Student: How does a binder grip a surface where acidic side chains lie among small hydrophobic ones on β-strands, with arginines and prolines in the loops nearby? That is the problem at this site on a fluoroacetyl-CoA-specific thioesterase-like domain-containing protein from Halobacteriales.

The target sequence, possibly one domain of the protein: MDLSHLAEERIAGTREFTVERRHTTTVFGEQTDPPGLPAAADSTPDEHLHVLGSPHLLAACEFVGRESLHGHLPDGTGTVGEHADLTHRRPAPEGTRLRVETVVVDTDGPRVHLDATAARLDGSDDSAGSDADPRPVGEVAMTFRVVERERFRTALD

The starting nanobody: QVQLVESGGGLVQAGGSLRLSCAASGYIFSYLAMGWFRQAPGKEREGVAAMATISGIPLYADSVKGRFTISRDKGKNTVYLQMDSLKPEDTATYYCAAGRLSLRAGRYEQWGQGTQVTVSS

In silico complex, binder last:
Amino acid sequence: MDLSHLAEERIAGTREFTVERRHTTTVFGEQTDPPGLPAAADSTPDEHLHVLGSPHLLAACEFVGRESLHGHLPDGTGTVGEHADLTHRRPAPEGTRLRVETVVVDTDGPRVHLDATAARLDGSDDSAGSDADPRPVGEVAMTFRVVERERFRTALD
Amino acid sequence: QVQLVESGGGLVQAGGSLRLSCAASGYIFSYLAMGWFRQAPGKEREGVAAMATISGIPLYADSVKGRFTISRDKGKNTVYLQMDSLKPEDTATYYCAAGRLSLRAGRYEQWGQGTQVTVSS
């Protein structure tokens, strides 16, 4: 499988979204359900702080990366996650606007390597403010493996 | 926003080596790439090497593959270009840049002042 055009073309993705309750975890109190379920319940009545959870930061980065590959992969293929190296730098409370950007940095056979950044917009699009300090939320180095539908389905048996 | 300062340029004989440094002040992870570009008199600025800032994966122009190596010191916000087996056609002003991963100058937003490299035959 030759995927070199993805890196040669610097396939990239970008998406802006708002942190919603379903994307958050609590800093204090107890989470009553396992990851992948509503995690925003707050067992401490005086602490109503809900911030973006690391699993959802990763999910957002993977979504943007996967979305950027749409229309660029061979017919009859899809992607599965293989590796991710996540750094969560700064909390993003519920209501924070984020920009996630991805770029294909390399390919290796069926593997696609991407870099992803997530940063706060803070209600300001003033990138012309030369002294504006970037507000990073995190970054991910991630690898997808491109799989053929029929071979992948057979291996699940 | 980052400020970029190149150093390490100079005069060297063909076949020799130089190591360029780019000191970045500010937060480089806001950019997806750091790159090295060069411009000889009367020519367009061309990409030499770039590095994905997060994964560290390098990209090289065909004309320098096997001779030049881009690297980074994670602890110091410094990007390097090791230039070996230098040729007279490598003579140029070399610029460090921050932007998006590419060898195309238009993808880069922040630029250093440049450092001169002269390779004598």

Tutor: It has to cover the hydrophobic patches without stranding the charges. All structures and outcomes here come from computation, not from experiment. Numbering runs sequentially along each chain, not by an antibody scheme.

At the start, the binder's CDR1 sets Tyr27 against target Pro136, and Leu32 against target Val103 and Thr117. In CDR2, Ile54 and Ser55 hydrogen-bond to target Asp115, while Ala52 and Ile57 touch target Val105. In CDR3, Arg100 forms a salt bridge with target Glu101, and Leu101 meets target Arg10 and Val105.

Student: What does S30N, in CDR1, do?

Tutor: Predicted affinity is essentially unchanged. The serine only grazes target Pro134, and the longer asparagine rests on target Pro136. Proline offers the amide no side-chain hydrogen bond, which may be why nothing is gained. The working design keeps serine.

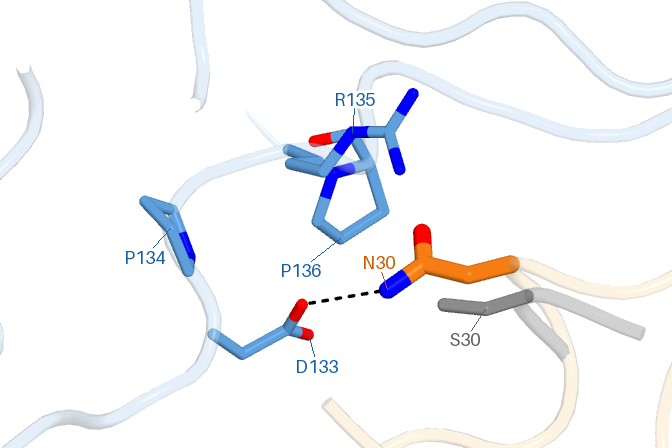
S30N beside target Pro134 and Pro136, with the old side chain gray, the new one orange and target residues blue. Each close-up shows one of several predicted models, with close polar atoms joined by dashes; the description keeps to bonds found in a majority of the models.

Student: And L101V, in CDR3?

Tutor: This variant is predicted to bind about as tightly as the start. Valine keeps leucine's contact with target Arg10 and trades target Val105 for Val103. One small hydrophobic contact replaces another, and the edit is not kept.

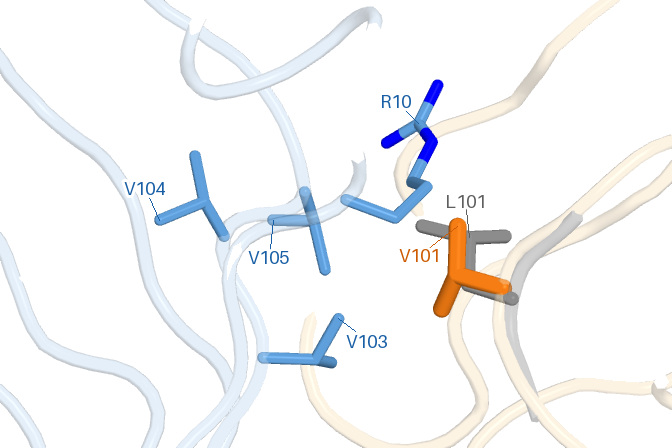
L101V with target Arg10, Val103 and Val105.

Student: What about L32W, in CDR1?

Tutor: Predicted affinity is far higher. Where leucine reaches target Val103 and Thr117, tryptophan also covers Glu101, Thr102, Asp115 and Ala116. Its broad, flat indole probably suits a surface spanning neighbouring strands. Binder Ile57 also gains contact with target His113, while the salt bridge from binder Arg100 to target Glu101 is lost. This variant becomes the working design.

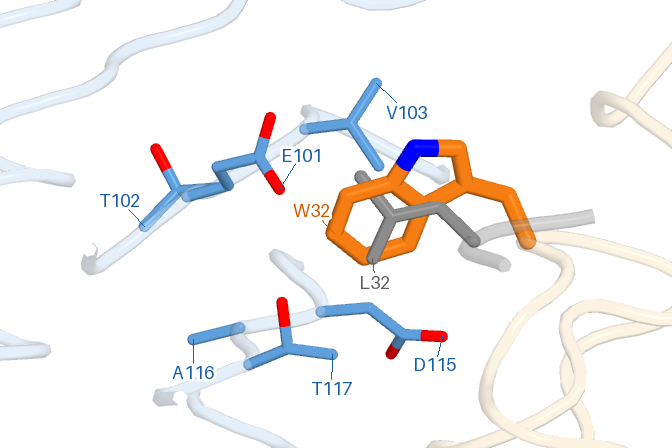
L32W with target Glu101 to Val103 and Asp115 to Thr117.

Student: What if L101V is made now, with Trp32 present?

Tutor: This time the variant is predicted to bind more tightly. Both leucine and valine lie against target Arg10 and form a backbone hydrogen bond to it, and valine gives up target Val105. The contacts don't explain the gain, though a shorter side chain may fit better in this setting. An edit's value can depend on the rest of the binder. Val101 joins the working design.

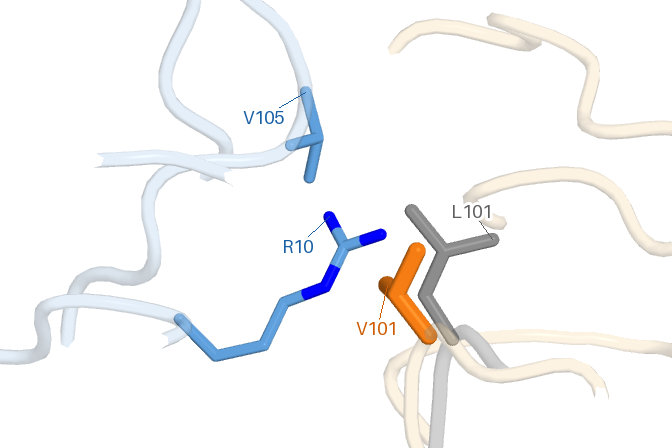
L101V with target Arg10 and Val105.

Student: How does Y27F fare, in CDR1?

Tutor: Predicted affinity stays about level. Losing the hydroxyl removes a hydrogen bond that Tyr27 now makes to target Glu139. The ring remains on target Pro136 and also meets Arg89, while binder Ile57 picks up target Val105. Either the bond is worth little or the new packing offsets it. Tyrosine stays.

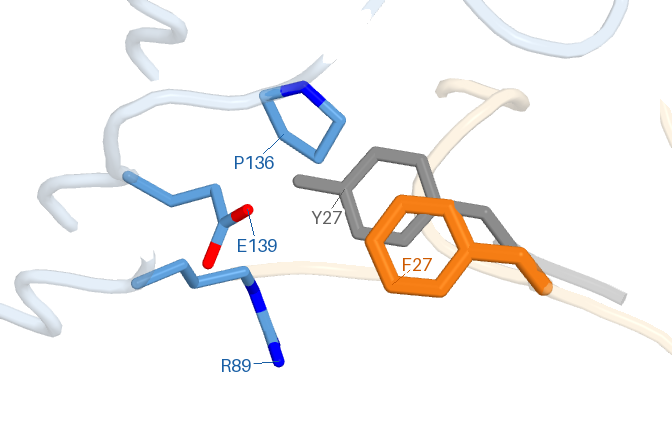
Y27F with target Arg89, Pro136 and Glu139.

Student: And S55G, in CDR2?

Tutor: The variant is much less likely to bind, by the model. Ser55 holds target Asp115 through both its backbone and its hydroxyl, a good match for a carboxylate. Glycine removes the hydroxyl and can loosen the loop. No reliable bound structure emerges, so that explanation is an inference. The working design keeps Ser55.

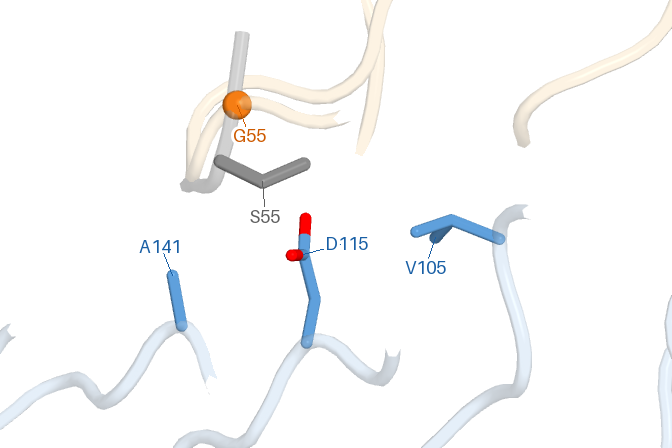
S55G laid onto the earlier design's pose, with target Val105, Asp115 and Ala141.

Student: What happens with W32Y, one aromatic for another in CDR1?

Tutor: Predicted affinity is far lower. Tyrosine retains target Val103 and Asp115 but loses Glu101, Thr102, Ala116 and Thr117. Like leucine, it seems to cover too little of the patch, so tryptophan remains.

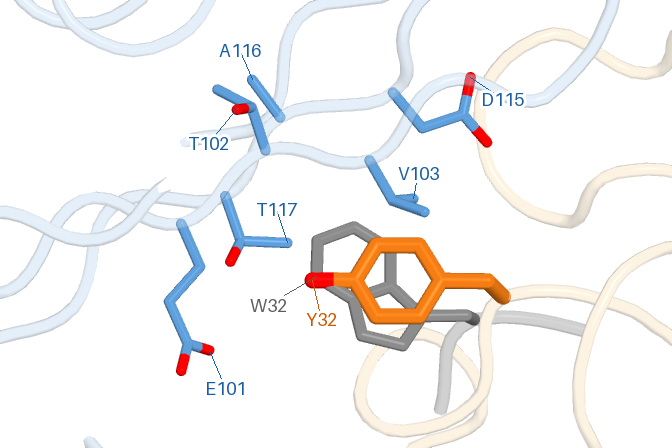
W32Y with target Glu101 to Val103 and Asp115 to Thr117.

Student: How about I54Y, in CDR2?

Tutor: By the model, binding is much less likely. Ile54 nestles against target Asp115, Glu139, Val140 and Ala141, with its backbone bonded to Asp115. The tyrosine variant cannot be placed on the target with confidence. Its long, rigid ring may be too bulky for that space, and the edit is dropped.

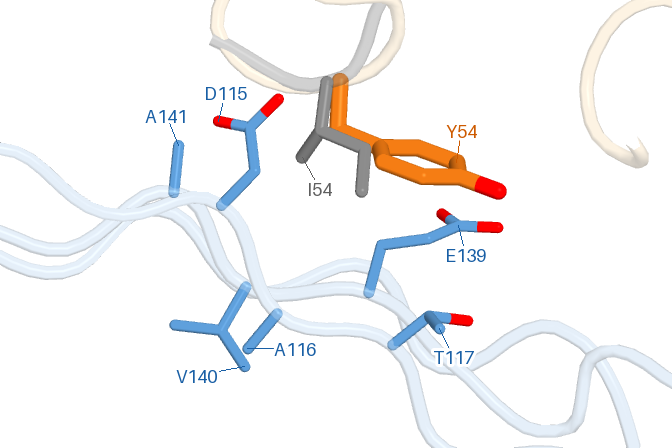
I54Y with target Asp115 to Thr117 and Glu139 to Ala141.

Student: And T53P, next door?

Tutor: This variant is predicted to bind far more weakly. Threonine and proline both only brush target Asp115, but the binder shifts. Its Tyr27 loses target Pro136 and Glu139, and its Phe29 also leaves Glu139. New links from binder Ser30 to target Glu139, binder Tyr31 to target Thr117, and binder Arg100 to target Glu101 don't compensate. Proline restricts the backbone and may reshape CDR2, so Thr53 stays.

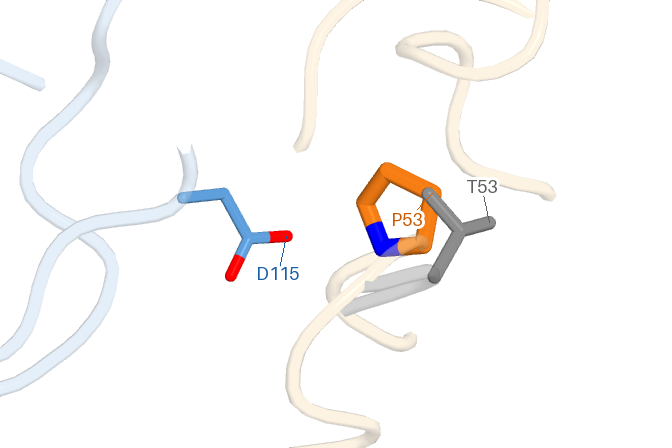
T53P with target Asp115.

Student: What does Y27R do, putting a positive charge in CDR1?

Tutor: Predicted affinity is much lower. Arginine forms no salt bridge, and lies against target Asp133 and Pro134 instead of Pro136 and Glu139. Binder Phe29 loses target Glu139 and binder Trp32 loses target Thr102, although binder Ile57 and Val101 gain target Val105. Since phenylalanine is tolerated here, the aromatic ring on Pro136 is probably what is missed. The edit is set aside.

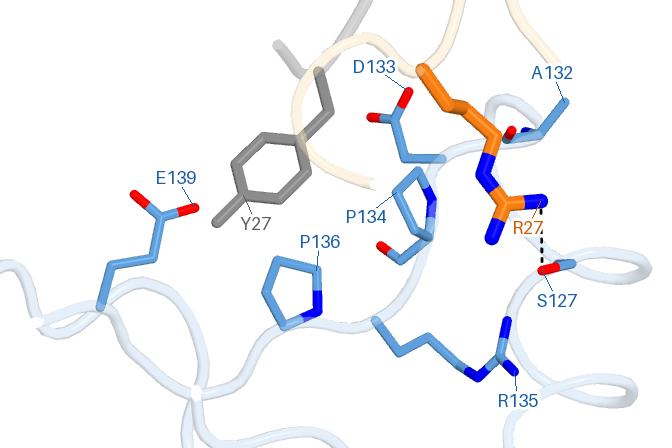
Y27R with target Ala132 to Pro136 and Glu139.

Student: What about L59V, in CDR2?

Tutor: The variant is predicted to bind more weakly. Leucine and valine each make only glancing contact with target Arg10, so the contacts leave this loss unexplained. The working design keeps Leu59.

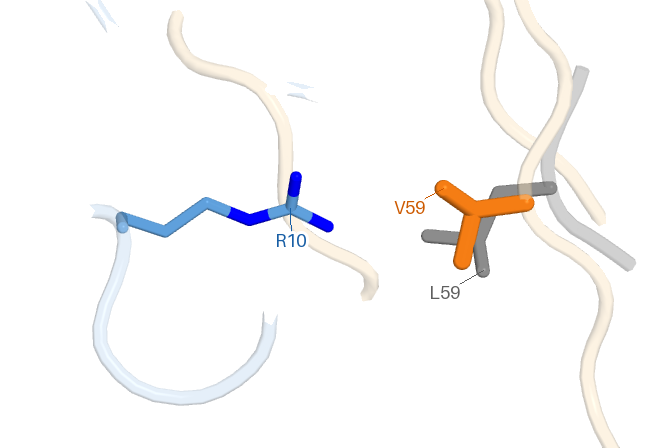
L59V with target Arg10.

Student: And I54V, also in CDR2?

Tutor: Predicted affinity is higher. Valine keeps the backbone hydrogen bond to target Asp115 and the same packing against Asp115, Glu139, Val140 and Ala141. The contacts alone don't show why it helps, but reaching the same partners with one carbon fewer suggests a tight space, as the tyrosine result does. Val54 is carried into the working design.

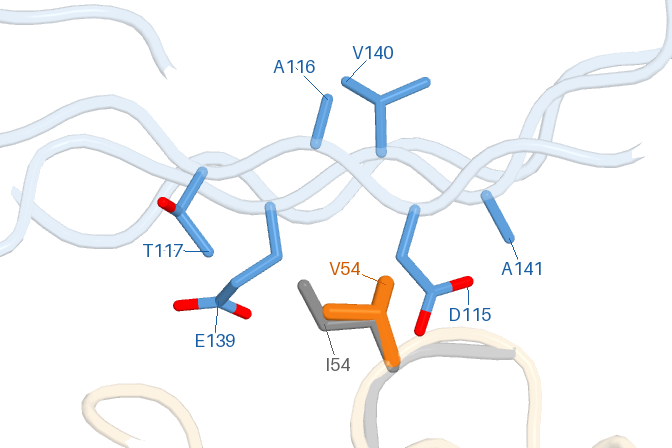
I54V with target Asp115 to Thr117 and Glu139 to Ala141.

Student: How does S55P fare, in the same loop?

Tutor: It leaves the nanobody far less likely to bind, by the model, with no dependable bound arrangement. Proline has neither a hydroxyl nor a backbone NH to offer target Asp115. Glycine stands for flexibility and proline for rigidity, yet both lose heavily, which points to serine's hydrogen bonding. Serine stays.

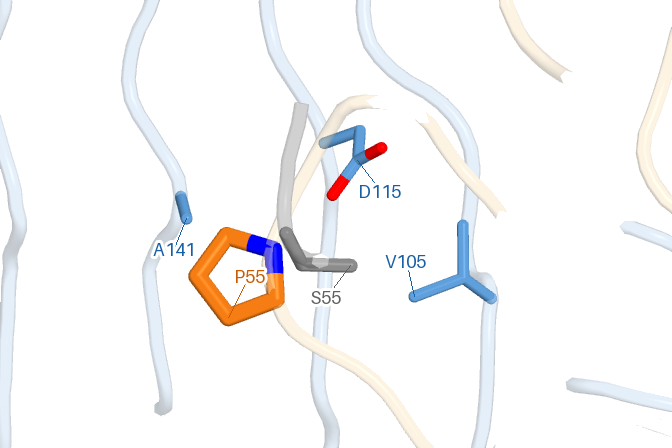
S55P laid onto the earlier design's pose, with target Val105, Asp115 and Ala141.

Student: What about V101W, in CDR3?

Tutor: Predicted affinity is lower. Tryptophan preserves the packing and backbone bond with target Arg10, and adds both packing on target Val105 and a hydrogen bond to its backbone. Extra contacts need not help, perhaps because accommodating the ring costs more than they return. Valine is retained.

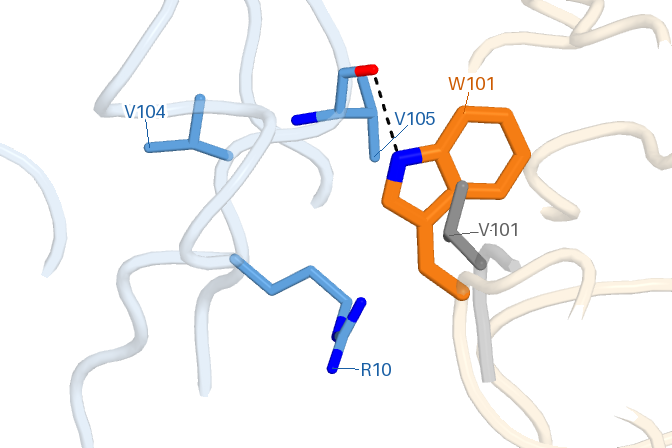
V101W with target Arg10, Val104 and Val105.

Student: And V101L, restoring the original residue?

Tutor: The variant is much less likely to bind, by the model. Valine sits against target Arg10, whereas leucine now yields no trustworthy complex. The direction agrees with the comparison after Trp32 arrived, but the contacts can't explain the size, since earlier designs accommodate leucine. Its cost may depend on having Val54. The working design keeps Val101.

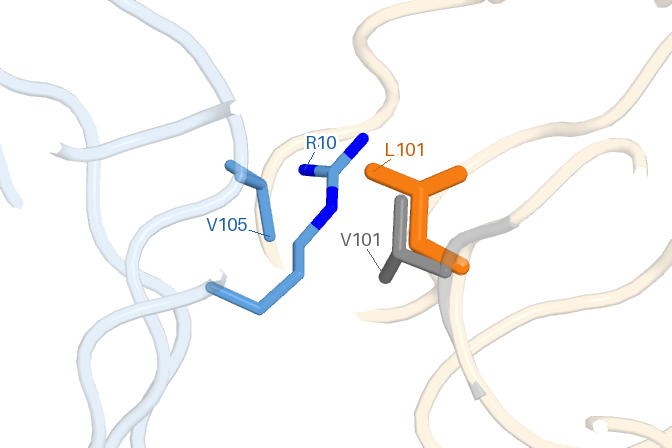
V101L laid onto the earlier design's pose, with target Arg10 and Val105.

Student: What does V54F do, in CDR2?

Tutor: This variant is predicted to bind much more weakly. Phenylalanine keeps target Asp115, including the backbone bond, and Glu139, but leaves Val140 and Ala141 for Thr117. Binder Tyr27 loses its hydrogen bond to target Glu139 and binder Phe29 its packing there, while binder Val101 gains target Val105. Both aromatics fare badly at position 54, suggesting that bulk, rather than tyrosine's hydroxyl, is the trouble. Val54 remains.

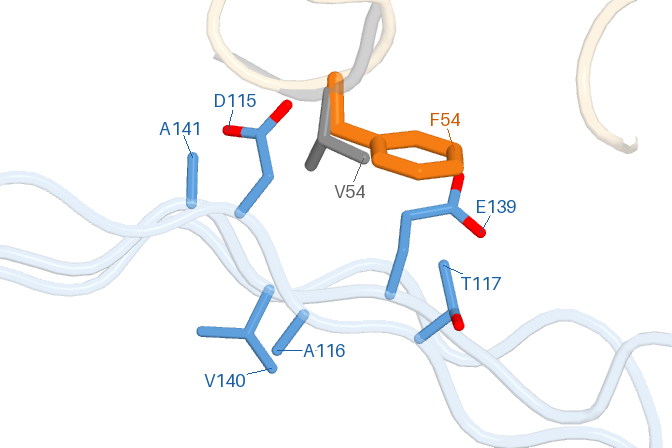
V54F with target Asp115 to Thr117 and Glu139 to Ala141.

Student: And F29W, in CDR1?

Tutor: Predicted affinity is lower. Tryptophan still rests on target Glu139 and also reaches Arg89, and binder Val101 gains target Val105. However, binder Tyr27 loses its hydrogen bond to Glu139. Y27F loses that bond with no net cost, so it may not be the whole reason, and the larger ring may simply fit less well. Phenylalanine stays.

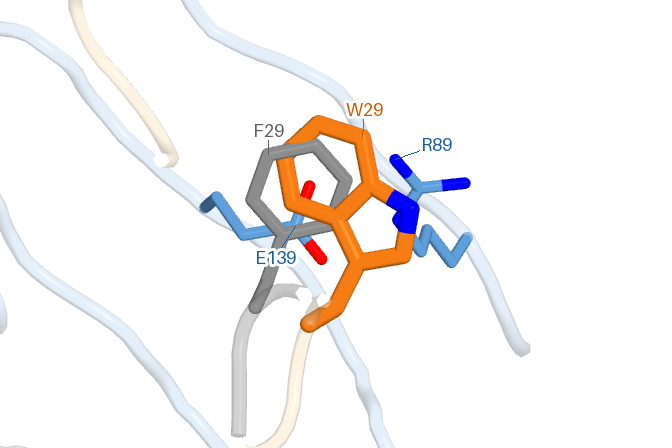
F29W with target Arg89 and Glu139.

Student: Which design comes out best overall?

Tutor: The one carrying L32W+I54V+L101V. Its predicted affinity is far higher than the start's, and its interface is modelled with confidence.

Its sequence: QVQLVESGGGLVQAGGSLRLSCAASGYIFSYWAMGWFRQAPGKEREGVAAMATVSGIPLYADSVKGRFTISRDKGKNTVYLQMDSLKPEDTATYYCAAGRVSLRAGRYEQWGQGTQVTVSS

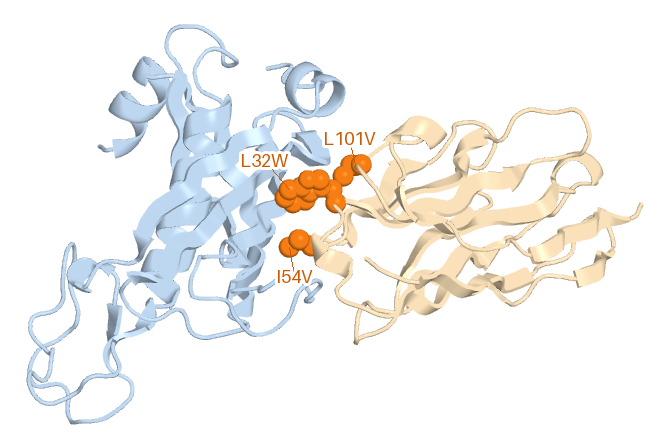
The final complex, with the target pale blue, the binder pale orange and the side chains that differ from the start as orange spheres.

Student: So what does this target want from a binder?

Tutor: The predictions favor tryptophan at binder position 32, spread across the target strands bearing Val103 and Thr117. They favor serine at 55, hydrogen-bonding to target Asp115, and compact valine at 54, between that aspartate and target Glu139 to Ala141. With Trp32 in place, they also favor valine at 101, against target Arg10. Around these, the binder does best with tyrosine or phenylalanine at 27 on target Pro136, phenylalanine at 29 on target Glu139, and leucine rather than valine at 59.

They disfavor aromatics at binder position 54, larger side chains at 29 or 101, and smaller ones at 32. Arginine at 27, glycine at 55, and proline at 53 or 55 are also best avoided. Despite the site's acidity, the modelled interface needs no salt bridge, and relies on well-sized side chains and hydrogen bonds to target Asp115.